The target is a BsuBI/PstI family type II restriction endonuclease from Nostocaceae, and the sequence shown may be one domain of it: MIEGELKTFSPGGQNVLIEKIINEFAQRFTPEGRLIYIGDTDEKFAHFNELALQDLGVTVDSHGKMPDVIIHYLKNNWLVLIEAVTSHGPINPKRKKELQSLFAEIKIPLVMVTAFLSRKAMVEYLADIAWETDVWIAEDATHLIHFNGEYLLQTYKL
The starting binder is a nanobody, numbered sequentially along the chain rather than by an antibody scheme: QVQLVESGGGLVQPGGSLRLSCAASGIISSLSNMGWYRQAPGKQRELVARSSFLGIIEYADSVKGRFTISRDNDKSTVYLQMNSLKPEDTAVYYCNIAELNFESGKWRDSWGQGTQVTVSS

This is the structural model for those sequences.
Amino acid sequence: MIEGELKTFSPGGQNVLIEKIINEFAQRFTPEGRLIYIGDTDEKFAHFNELALQDLGVTVDSHGKMPDVIIHYLKNNWLVLIEAVTSHGPINPKRKKELQSLFAEIKIPLVMVTAFLSRKAMVEYLADIAWETDVWIAEDATHLIHFNGEYLLQTYKL
Amino acid sequence: QVQLVESGGGLVQPGGSLRLSCAASGIISSLSNMGWYRQAPGKQRELVARSSFLGIIEYADSVKGRFTISRDNDKSTVYLQMNSLKPEDTAVYYCNIAELNFESGKWRDSWGQGTQVTVSS
């Protein structure tokens, strides 16, 4: 059950970010990836979402809240789970665990991304972002911010 | 691709109004952007108004407050209400419908033949 979050949701702003994810993020970081899921409060994509999930053999517990966008990146065989954050929280440690549980039965590695419209929006949630996830900033669309605890100091030429 | 037919263009005096219509030959997916573009002689085609597949509406700065886009999904038709027309609005107006292929994430565009709008005294 996920209730309180719906009141903080700005449909217009989130839809802008979702369009940027499809038109910019997906083209750059998951080229030729299959769109599996687009979150929609009006359920206008429900039939497309159901078919794509079924093709993957994904059995999803209806009690769990789906991420805003799911892309199957075919080249690497990754399932990329993306939260489009405009007025609610990012993929924090609790949400990361929820997403892992939601897709526990599939054999496809998960990649988790929190998307924001701007760095200013991201900074408001900086403390909440889970380690071992990525952040994408739509206004600086060519780069990812890696929340990776495995690396020590390195050069950018690696 | 669907066939698109524009109508409603013509000659009008400054300050006048026109309503453009664009009818599609078939059913248009809900995963579609619908819009109007225009091209004046010697200029590049430019966006006038667009209604995105997620319901986001965009207008060119030059037409904000004067033009209104709307769509009727049941009739596979998109409209452009143009009020307070200026000589600078003179152009060929083109309807565009772009459908998103869910499996590849790629857009497929369909364009109309265009309808002339001329604003002159």
Every structure and every change in binding described here is computed by a model that scores predicted interfaces; nothing has been measured.

The first mutant carries Leu31Val, in CDR1 of the binder. In the starting design, which serves as the first current lead, Leu31 packs against target residues Phe45, in a loop, and Phe48, in a helix. Judged against the current lead, Leu31Val is predicted to confer diminished binding to the target. The model gives no reliable placement for Val31, so its new contacts are unknown. Valine is shorter than leucine, and the likely cost is hydrophobic contact with the two phenylalanines. The starting design remains the current lead.

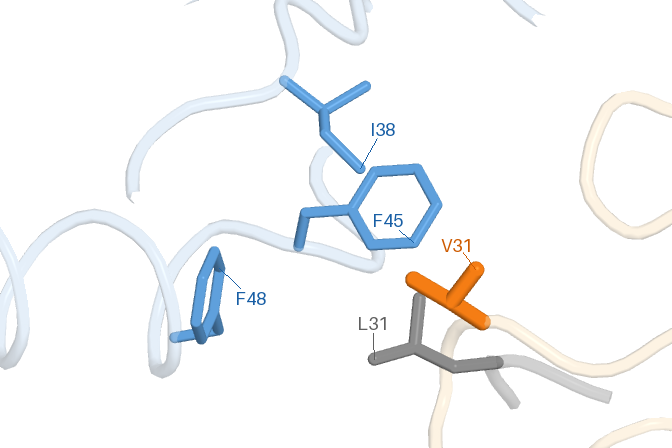
Close-up of Leu31Val, with the old side chain in gray, the new one in orange and target residues Ile38, Phe45 and Phe48 in blue. Throughout, dashed lines are the polar contacts of just the one model drawn; the text goes by what most predictions agree on, which may be fewer bonds.

The second mutant carries Ser52Asn, in CDR2. Ser52 hydrogen-bonds to Glu19, an acidic residue on a target helix. If Ser52Asn is introduced into the binder, binding to the target is predicted to weaken. Asn52 has no dependable modelled position, so the fate of the hydrogen bond cannot be read from the structure. The replacement exchanges a hydroxyl for an amide, which may be the poorer partner for Glu19 here. The lead is unchanged.

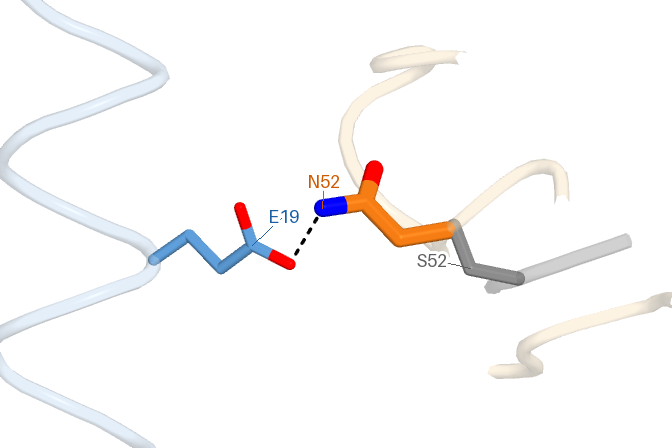
Close-up of Ser52Asn, with target residue Glu19.

The third mutant places a longer amide at the same position, Ser52Gln. The residue replaced is again the serine that hydrogen-bonds to Glu19 of the target. With Ser52Gln, the binder is expected to bind the target less avidly. The side chain of Gln52 is not placed with confidence either. Glutamine is both longer and more flexible than serine, so holding it in one productive position may be harder. The starting design is still the current lead.

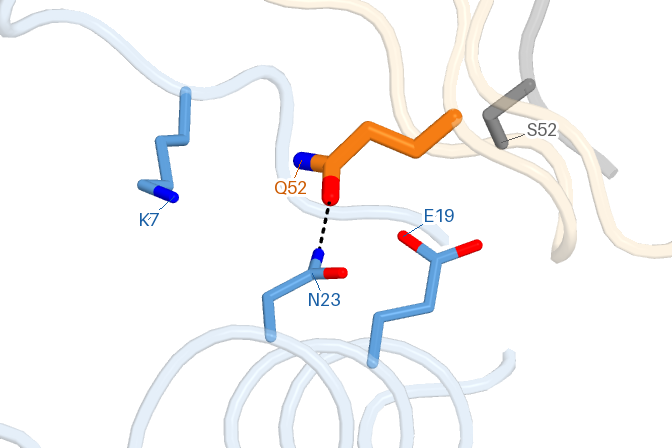
Close-up of Ser52Gln, with target residues Lys7, Glu19 and Asn23.

The fourth mutant combines Ser30Thr/Ser52Thr, one replacement in CDR1 and one in CDR2. Ser30 sits at the margin of the interface, making only slight contact with the target's Lys44, Phe45 and Phe48, while Ser52 hydrogen-bonds to Glu19. The Ser30Thr/Ser52Thr pair is a predicted upgrade to binding. Thr52 keeps the hydrogen bond to Glu19 and also packs against that residue; Thr30 retains only a slight contact with Lys44. Threonine preserves the hydroxyl of serine and adds a methyl group, which plausibly accounts for the extra packing at position 52. The two replacements are not tested separately, so neither can be given the credit alone. The double mutant becomes the current lead.

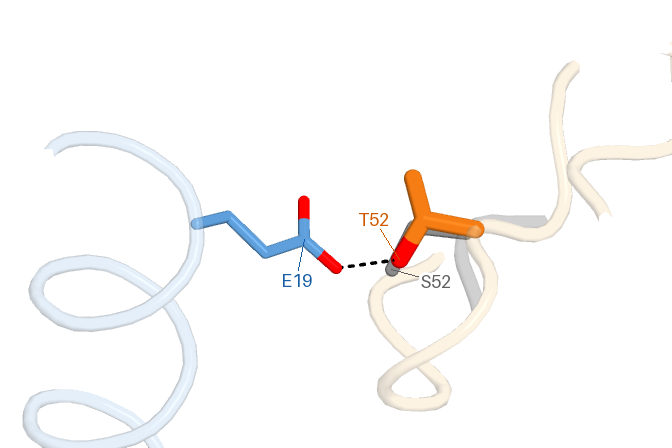
Close-up of Ser52Thr, with target residue Glu19.

The fifth mutant carries Ser104Gly, in CDR3. Ser104 lies near the target's loop residues Glu32 and Gly33 but makes only light contact with them. Judged against the current lead, Ser104Gly is predicted to confer essentially no change in binding to the target. Gly104 stays just as loosely against Glu32 and Gly33. The modelled pose shifts, and Phe102 of the binder no longer packs against Ile38 of the target. The serine side chain appears to contribute little here, which would explain why its removal costs little. The Ser30Thr/Ser52Thr design is kept as the lead.

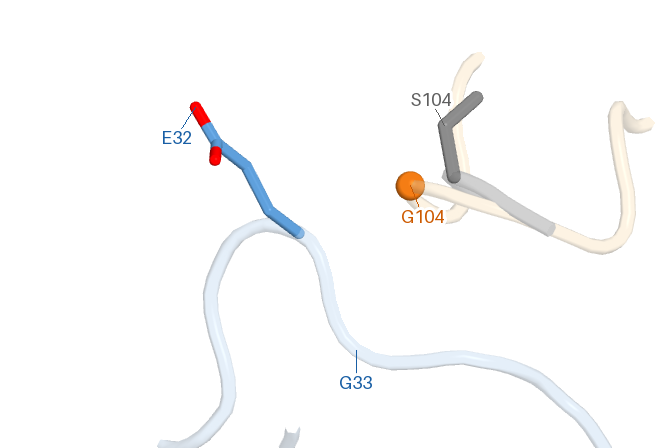
Close-up of Ser104Gly, with target residues Glu32 and Gly33.

The sixth mutant carries Leu54Val, in CDR2. Leu54 is heavily engaged: its backbone hydrogen-bonds to Asn15 and Glu19 of the target, and its side chain packs against Asn15, Ile18, Glu19 and Phe45. If Leu54Val is introduced into the binder, binding to the target is predicted to weaken greatly. No trustworthy position is available for Val54. Valine has a smaller hydrophobic side chain than leucine, and probably fills less of the space between the target helix and Phe45. The lead stands.

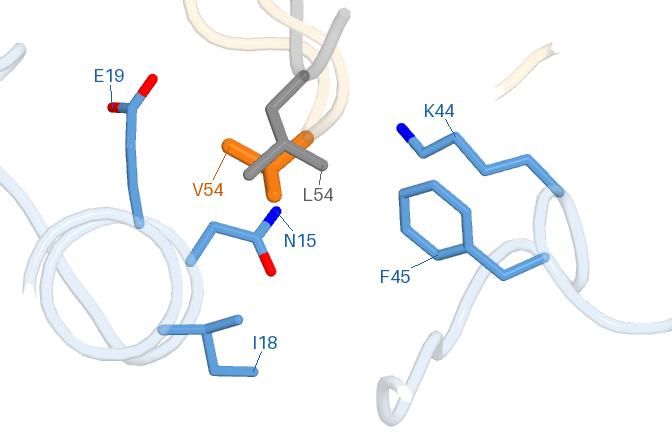
Close-up of Leu54Val, with target residues Asn15, Ile18, Glu19, Lys44 and Phe45.

The seventh mutant combines Thr52Ile/Gly55Leu, both in CDR2. Thr52 hydrogen-bonds to and packs against the target's Glu19; Gly55 makes only passing contact with Lys44. With Thr52Ile/Gly55Leu, the binder is expected to bind the target far less avidly. Neither new residue is confidently placed. Isoleucine has no hydroxyl, so its side chain cannot make the hydrogen bond to Glu19, a plausible part of the loss. The share due to Leu55 cannot be separated. The lead is not replaced.

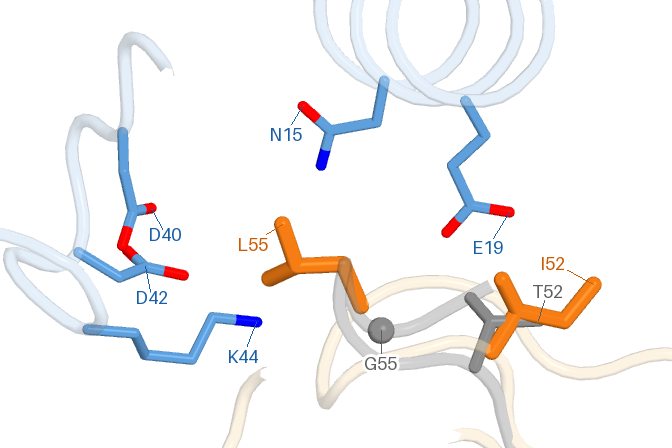
Close-up of Gly55Leu and Thr52Ile, laid onto the earlier design's pose, with target residues Asn15, Glu19, Asp40, Asp42 and Lys44.

The eighth mutant, Leu54Ile/Ile56Leu, swaps two CDR2 residues for each other's type. Leu54 makes the backbone hydrogen bonds to Asn15 and Glu19 and the packing described above, while Ile56 packs against Asn15, Val16 and Glu19 on the target. Leu54Ile/Ile56Leu is a large predicted downgrade to binding. The model cannot settle either new side chain. The total amount of hydrophobic side chain is unchanged, so the shape of each residue at its own position probably matters. How the loss divides between the two positions is unknown. The current lead carries on.

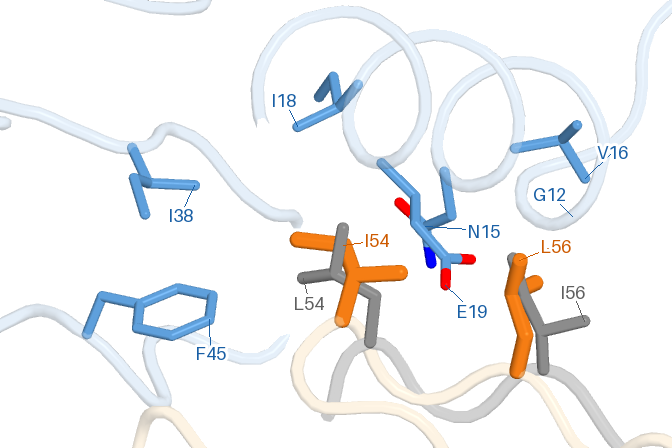
Close-up of Leu54Ile and Ile56Leu, with target residues Gly12, Asn15, Val16, Ile18, Glu19, Ile38 and Phe45.

The ninth mutant carries Ser104Asp, in CDR3. The serine touches Glu32 and Gly33 of the target only lightly. Judged against the current lead, Ser104Asp is predicted to confer improved binding to the target. The listed contacts do not explain this: Asp104 rests just as lightly against Glu32 and Gly33, and two acidic residues would not be expected to attract each other. The benefit is therefore a prediction without a visible cause. Ser104Asp is carried forward, and the design with Thr30, Thr52 and Asp104 is the new current lead.

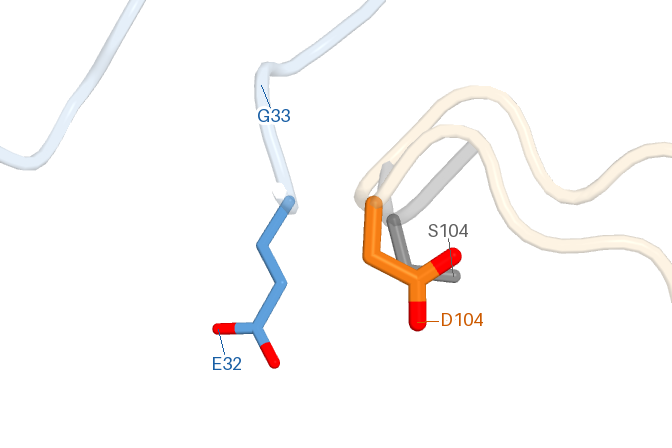
Close-up of Ser104Asp, with target residues Glu32 and Gly33.

The tenth mutant combines Thr52Asn/Phe53Arg, neighbours in CDR2. Thr52 hydrogen-bonds to and packs against Glu19, and Phe53 packs against Glu19 and Ile22 on the same target helix. If Thr52Asn/Phe53Arg is introduced into the binder, binding to the target is predicted to weaken greatly. Neither residue has a dependable modelled position. Arginine could in principle attract Glu19, but it is charged where phenylalanine offers a hydrophobic ring to Ile22. The contributions of the two replacements cannot be told apart here. The lead does not change.

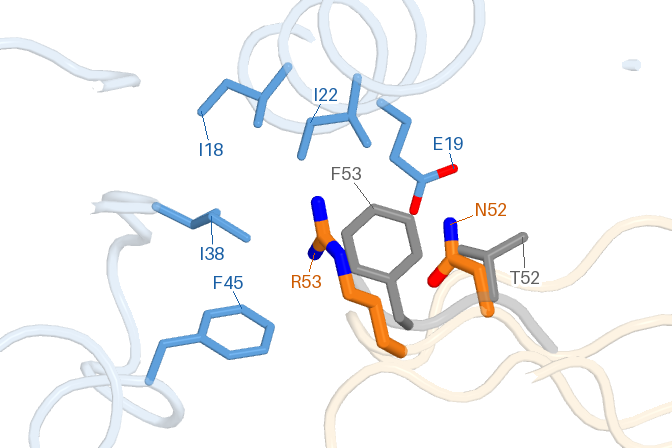
Close-up of Phe53Arg and Thr52Asn, laid onto the earlier design's pose, with target residues Ile18, Glu19, Ile22, Ile38 and Phe45.

The eleventh mutant combines Leu54Lys/Glu103Trp, in CDR2 and CDR3. Leu54 makes its two backbone hydrogen bonds and packs against Asn15, Ile18, Glu19, Asp40 and Phe45 of the target; Glu103 packs against Arg34, a strand residue, and forms a salt bridge with it. With Leu54Lys/Glu103Trp, the binder is expected to bind the target far less avidly. Lys54 keeps both backbone hydrogen bonds, and its side chain gains one to the backbone of Gly39, but packing on Asp40 and Phe45 disappears. Trp103 still packs against Arg34 without the salt bridge. The pose also shifts, with Leu31 and Phe102 acquiring new contacts at His47 or Asn49. Lost hydrophobic packing and lost charge pairing are both plausible causes, and the pair does not separate them. The lead is retained.

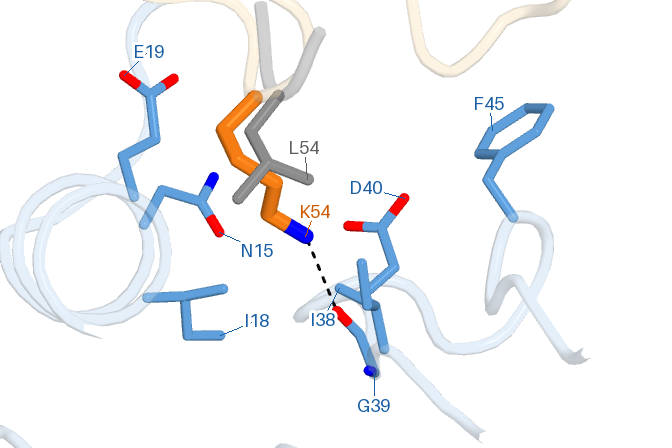
Close-up of Leu54Lys, with target residues Asn15, Ile18, Glu19, Ile38, Gly39, Asp40 and Phe45.

The twelfth mutant carries Glu58Tyr, at the far end of CDR2. Glu58 has no steady contact with the target. Glu58Tyr is a large predicted downgrade to binding. Tyr58 does gain a contact, packing against Leu6 of the target, but the pose shifts and Leu100 of the binder no longer packs against Leu35. The gain at Leu6 evidently does not compensate in the model, and the listed contacts do not fully explain so large a loss. Glu58 stays in the lead.

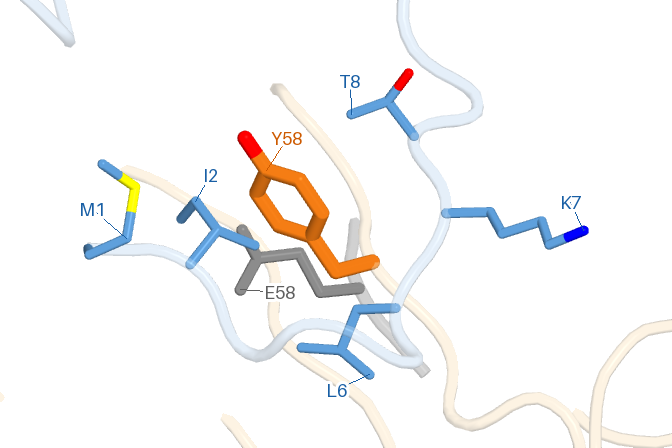
Close-up of Glu58Tyr, with target residues Met1, Ile2, Leu6, Lys7 and Thr8.

The thirteenth mutant carries Phe53Val, in CDR2. Phe53 packs against Glu19 and Ile22 on the target helix. Judged against the current lead, Phe53Val is predicted to confer greatly diminished binding to the target. Val53 packs against Phe45 instead, and its backbone hydrogen-bonds to Lys44. The pose shifts, costing Leu54 its backbone hydrogen bond to Glu19 and Phe102 its backbone pairing with Leu35. Valine is much smaller than phenylalanine and has no aromatic ring, so it probably cannot hold the same helix surface. The lead remains in place.

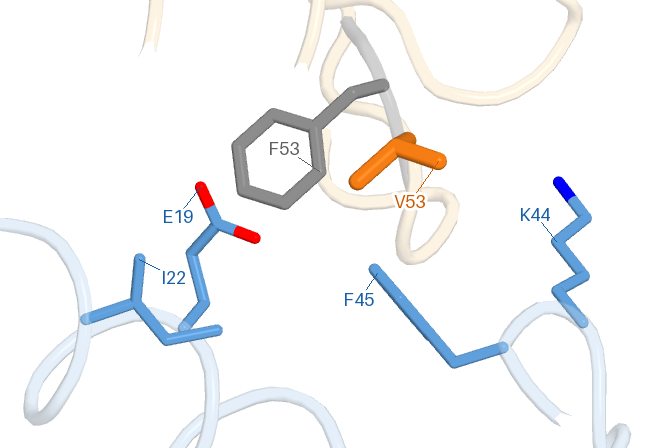
Close-up of Phe53Val, with target residues Glu19, Ile22, Lys44 and Phe45.

The fourteenth mutant combines Leu31Ile/Glu103Asp, in CDR1 and CDR3. Leu31 packs against Phe45 and Phe48 of the target, and Glu103 packs against Arg34 and forms a salt bridge with it. If Leu31Ile/Glu103Asp is introduced into the binder, binding to the target is predicted to weaken. Ile31 packs against Ile38 and Phe45, giving up Phe48. Asp103 is only loosely in contact with Arg34, and the salt bridge is gone. Aspartate carries the same charge as glutamate on a shorter side chain, which may leave it short of Arg34. Neither replacement can be blamed on its own. The lead is unaltered.

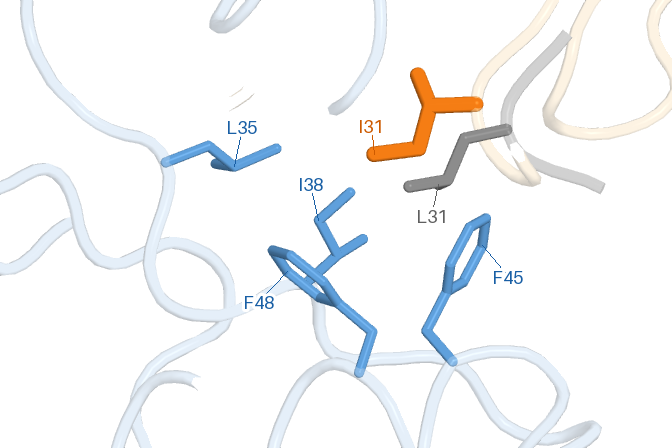
Close-up of Leu31Ile, with target residues Leu35, Ile38, Phe45 and Phe48.

The fifteenth mutant carries Gly105Leu, in CDR3. Gly105 contributes through its backbone, hydrogen-bonding to Gln27 on a target helix and to the backbone of Gly33. With Gly105Leu, the binder is expected to bind the target more avidly. Leu105 retains both backbone hydrogen bonds, and its new side chain packs against Gly33 and Ile71. Asp104 now packs against Glu32, while Leu100 loses its packing on Leu35. The likely reason for the gain is hydrophobic contact with Ile71, which glycine has no side chain to make. Gly105Leu is carried forward, and this design becomes the current lead.

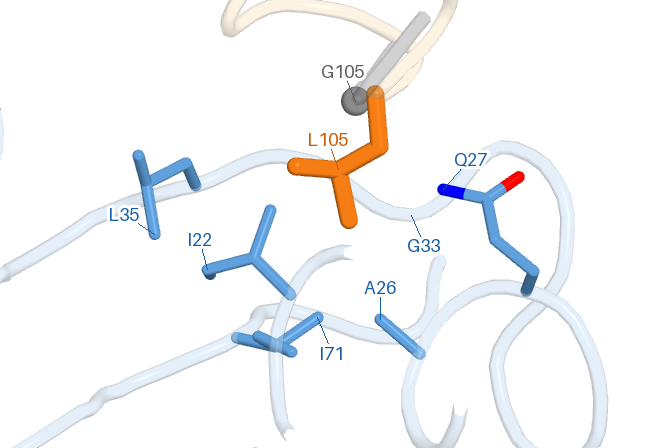
Close-up of Gly105Leu, with target residues Ile22, Ala26, Gln27, Gly33, Leu35 and Ile71.

The sixteenth mutant carries Thr52Asn alone, in CDR2. Thr52 hydrogen-bonds to Glu19 of the target and packs against it. Thr52Asn is a large predicted downgrade to binding. Asn52 keeps the hydrogen bond but not the packing. Nearby, Leu54 loses its backbone hydrogen bond to Glu19, and Ile56 stops packing there. Asparagine lacks threonine's methyl group, which may be why the contact with Glu19 is looser. The lead keeps Thr52.

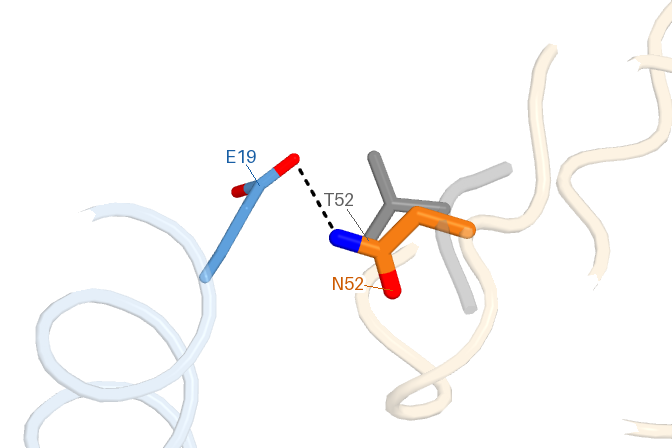
Close-up of Thr52Asn, with target residue Glu19.

The seventeenth mutant carries Phe53Val, now in the design that contains Leu105. Here Phe53 packs against Glu19, Ile22 and Ile38 of the target, and its backbone hydrogen-bonds to Lys44. Judged against the current lead, Phe53Val is predicted to confer diminished binding to the target. Val53 keeps the backbone hydrogen bond and the packing on Glu19 and gains Phe45, but loses both isoleucines. As in the earlier background, the smaller side chain gives up Ile22, a likely reason for the loss. The lead is not displaced.

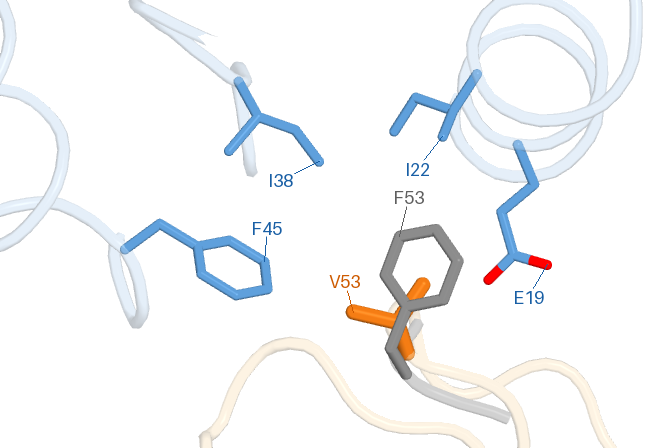
Close-up of Phe53Val, with target residues Glu19, Ile22, Ile38 and Phe45.

The best design overall is the one carrying Ser30Thr, Ser52Thr, Ser104Asp and Gly105Leu, and its predicted binding is far better than that of the starting design: QVQLVESGGGLVQPGGSLRLSCAASGIISTLSNMGWYRQAPGKQRELVARSTFLGIIEYADSVKGRFTISRDNDKSTVYLQMNSLKPEDTAVYYCNIAELNFEDLKWRDSWGQGTQVTVSS

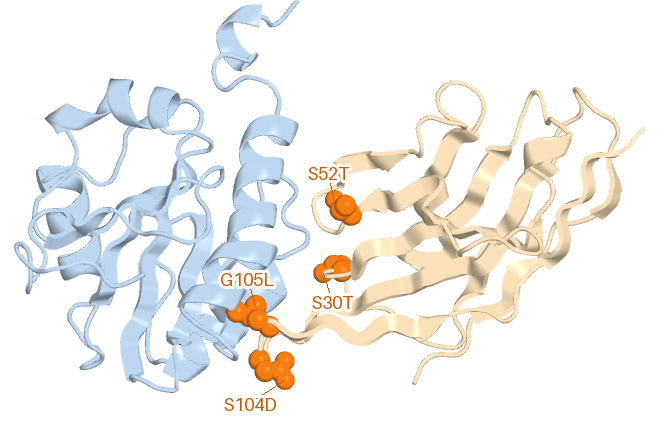
The whole final complex, with the target in pale blue, the binder in pale orange and the side chains that differ from the start as orange spheres.

Taken together, the predictions favor a binder that lays a hydrophobic CDR2 against the target helix bearing Asn15, Glu19 and Ile22, while CDR3 runs along Glu32 to Leu35. Position 52 favors a small side chain with a hydroxyl, to engage Glu19. Threonine appears in the better design, though it arrives together with Thr30; asparagine is unfavorable from either serine or threonine, glutamine is unfavorable, and isoleucine fails in a pair. Position 53 favors a large aromatic, since valine loses in two backgrounds. Position 54 favors leucine: valine alone is strongly unfavorable, and isoleucine and lysine do badly in combinations that leave their own shares uncertain. Ile56 also packs on the helix, but its replacement is never isolated.

In CDR1, position 31 favors leucine against Phe45; valine is worse, and isoleucine is worse in a pair. In CDR3, Glu103 suits the positive charge of Arg34, although both of its replacements come with a second change. Position 104 tolerates glycine and favors aspartate for reasons the contacts leave open. Position 105 favors a hydrophobic side chain that reaches Ile71 while the backbone hydrogen bonds stay in place. The final model also shows Lys106 in a salt bridge with Glu32 and Trp107 hydrogen-bonded to Asn23, two contacts that no mutant tests. What to avoid, on these predictions, is trimming the hydrophobic residues at 31, 53 and 54, putting an amide at 52, or adding bulk at 58, where a new contact accompanies a shifted pose and a large predicted loss.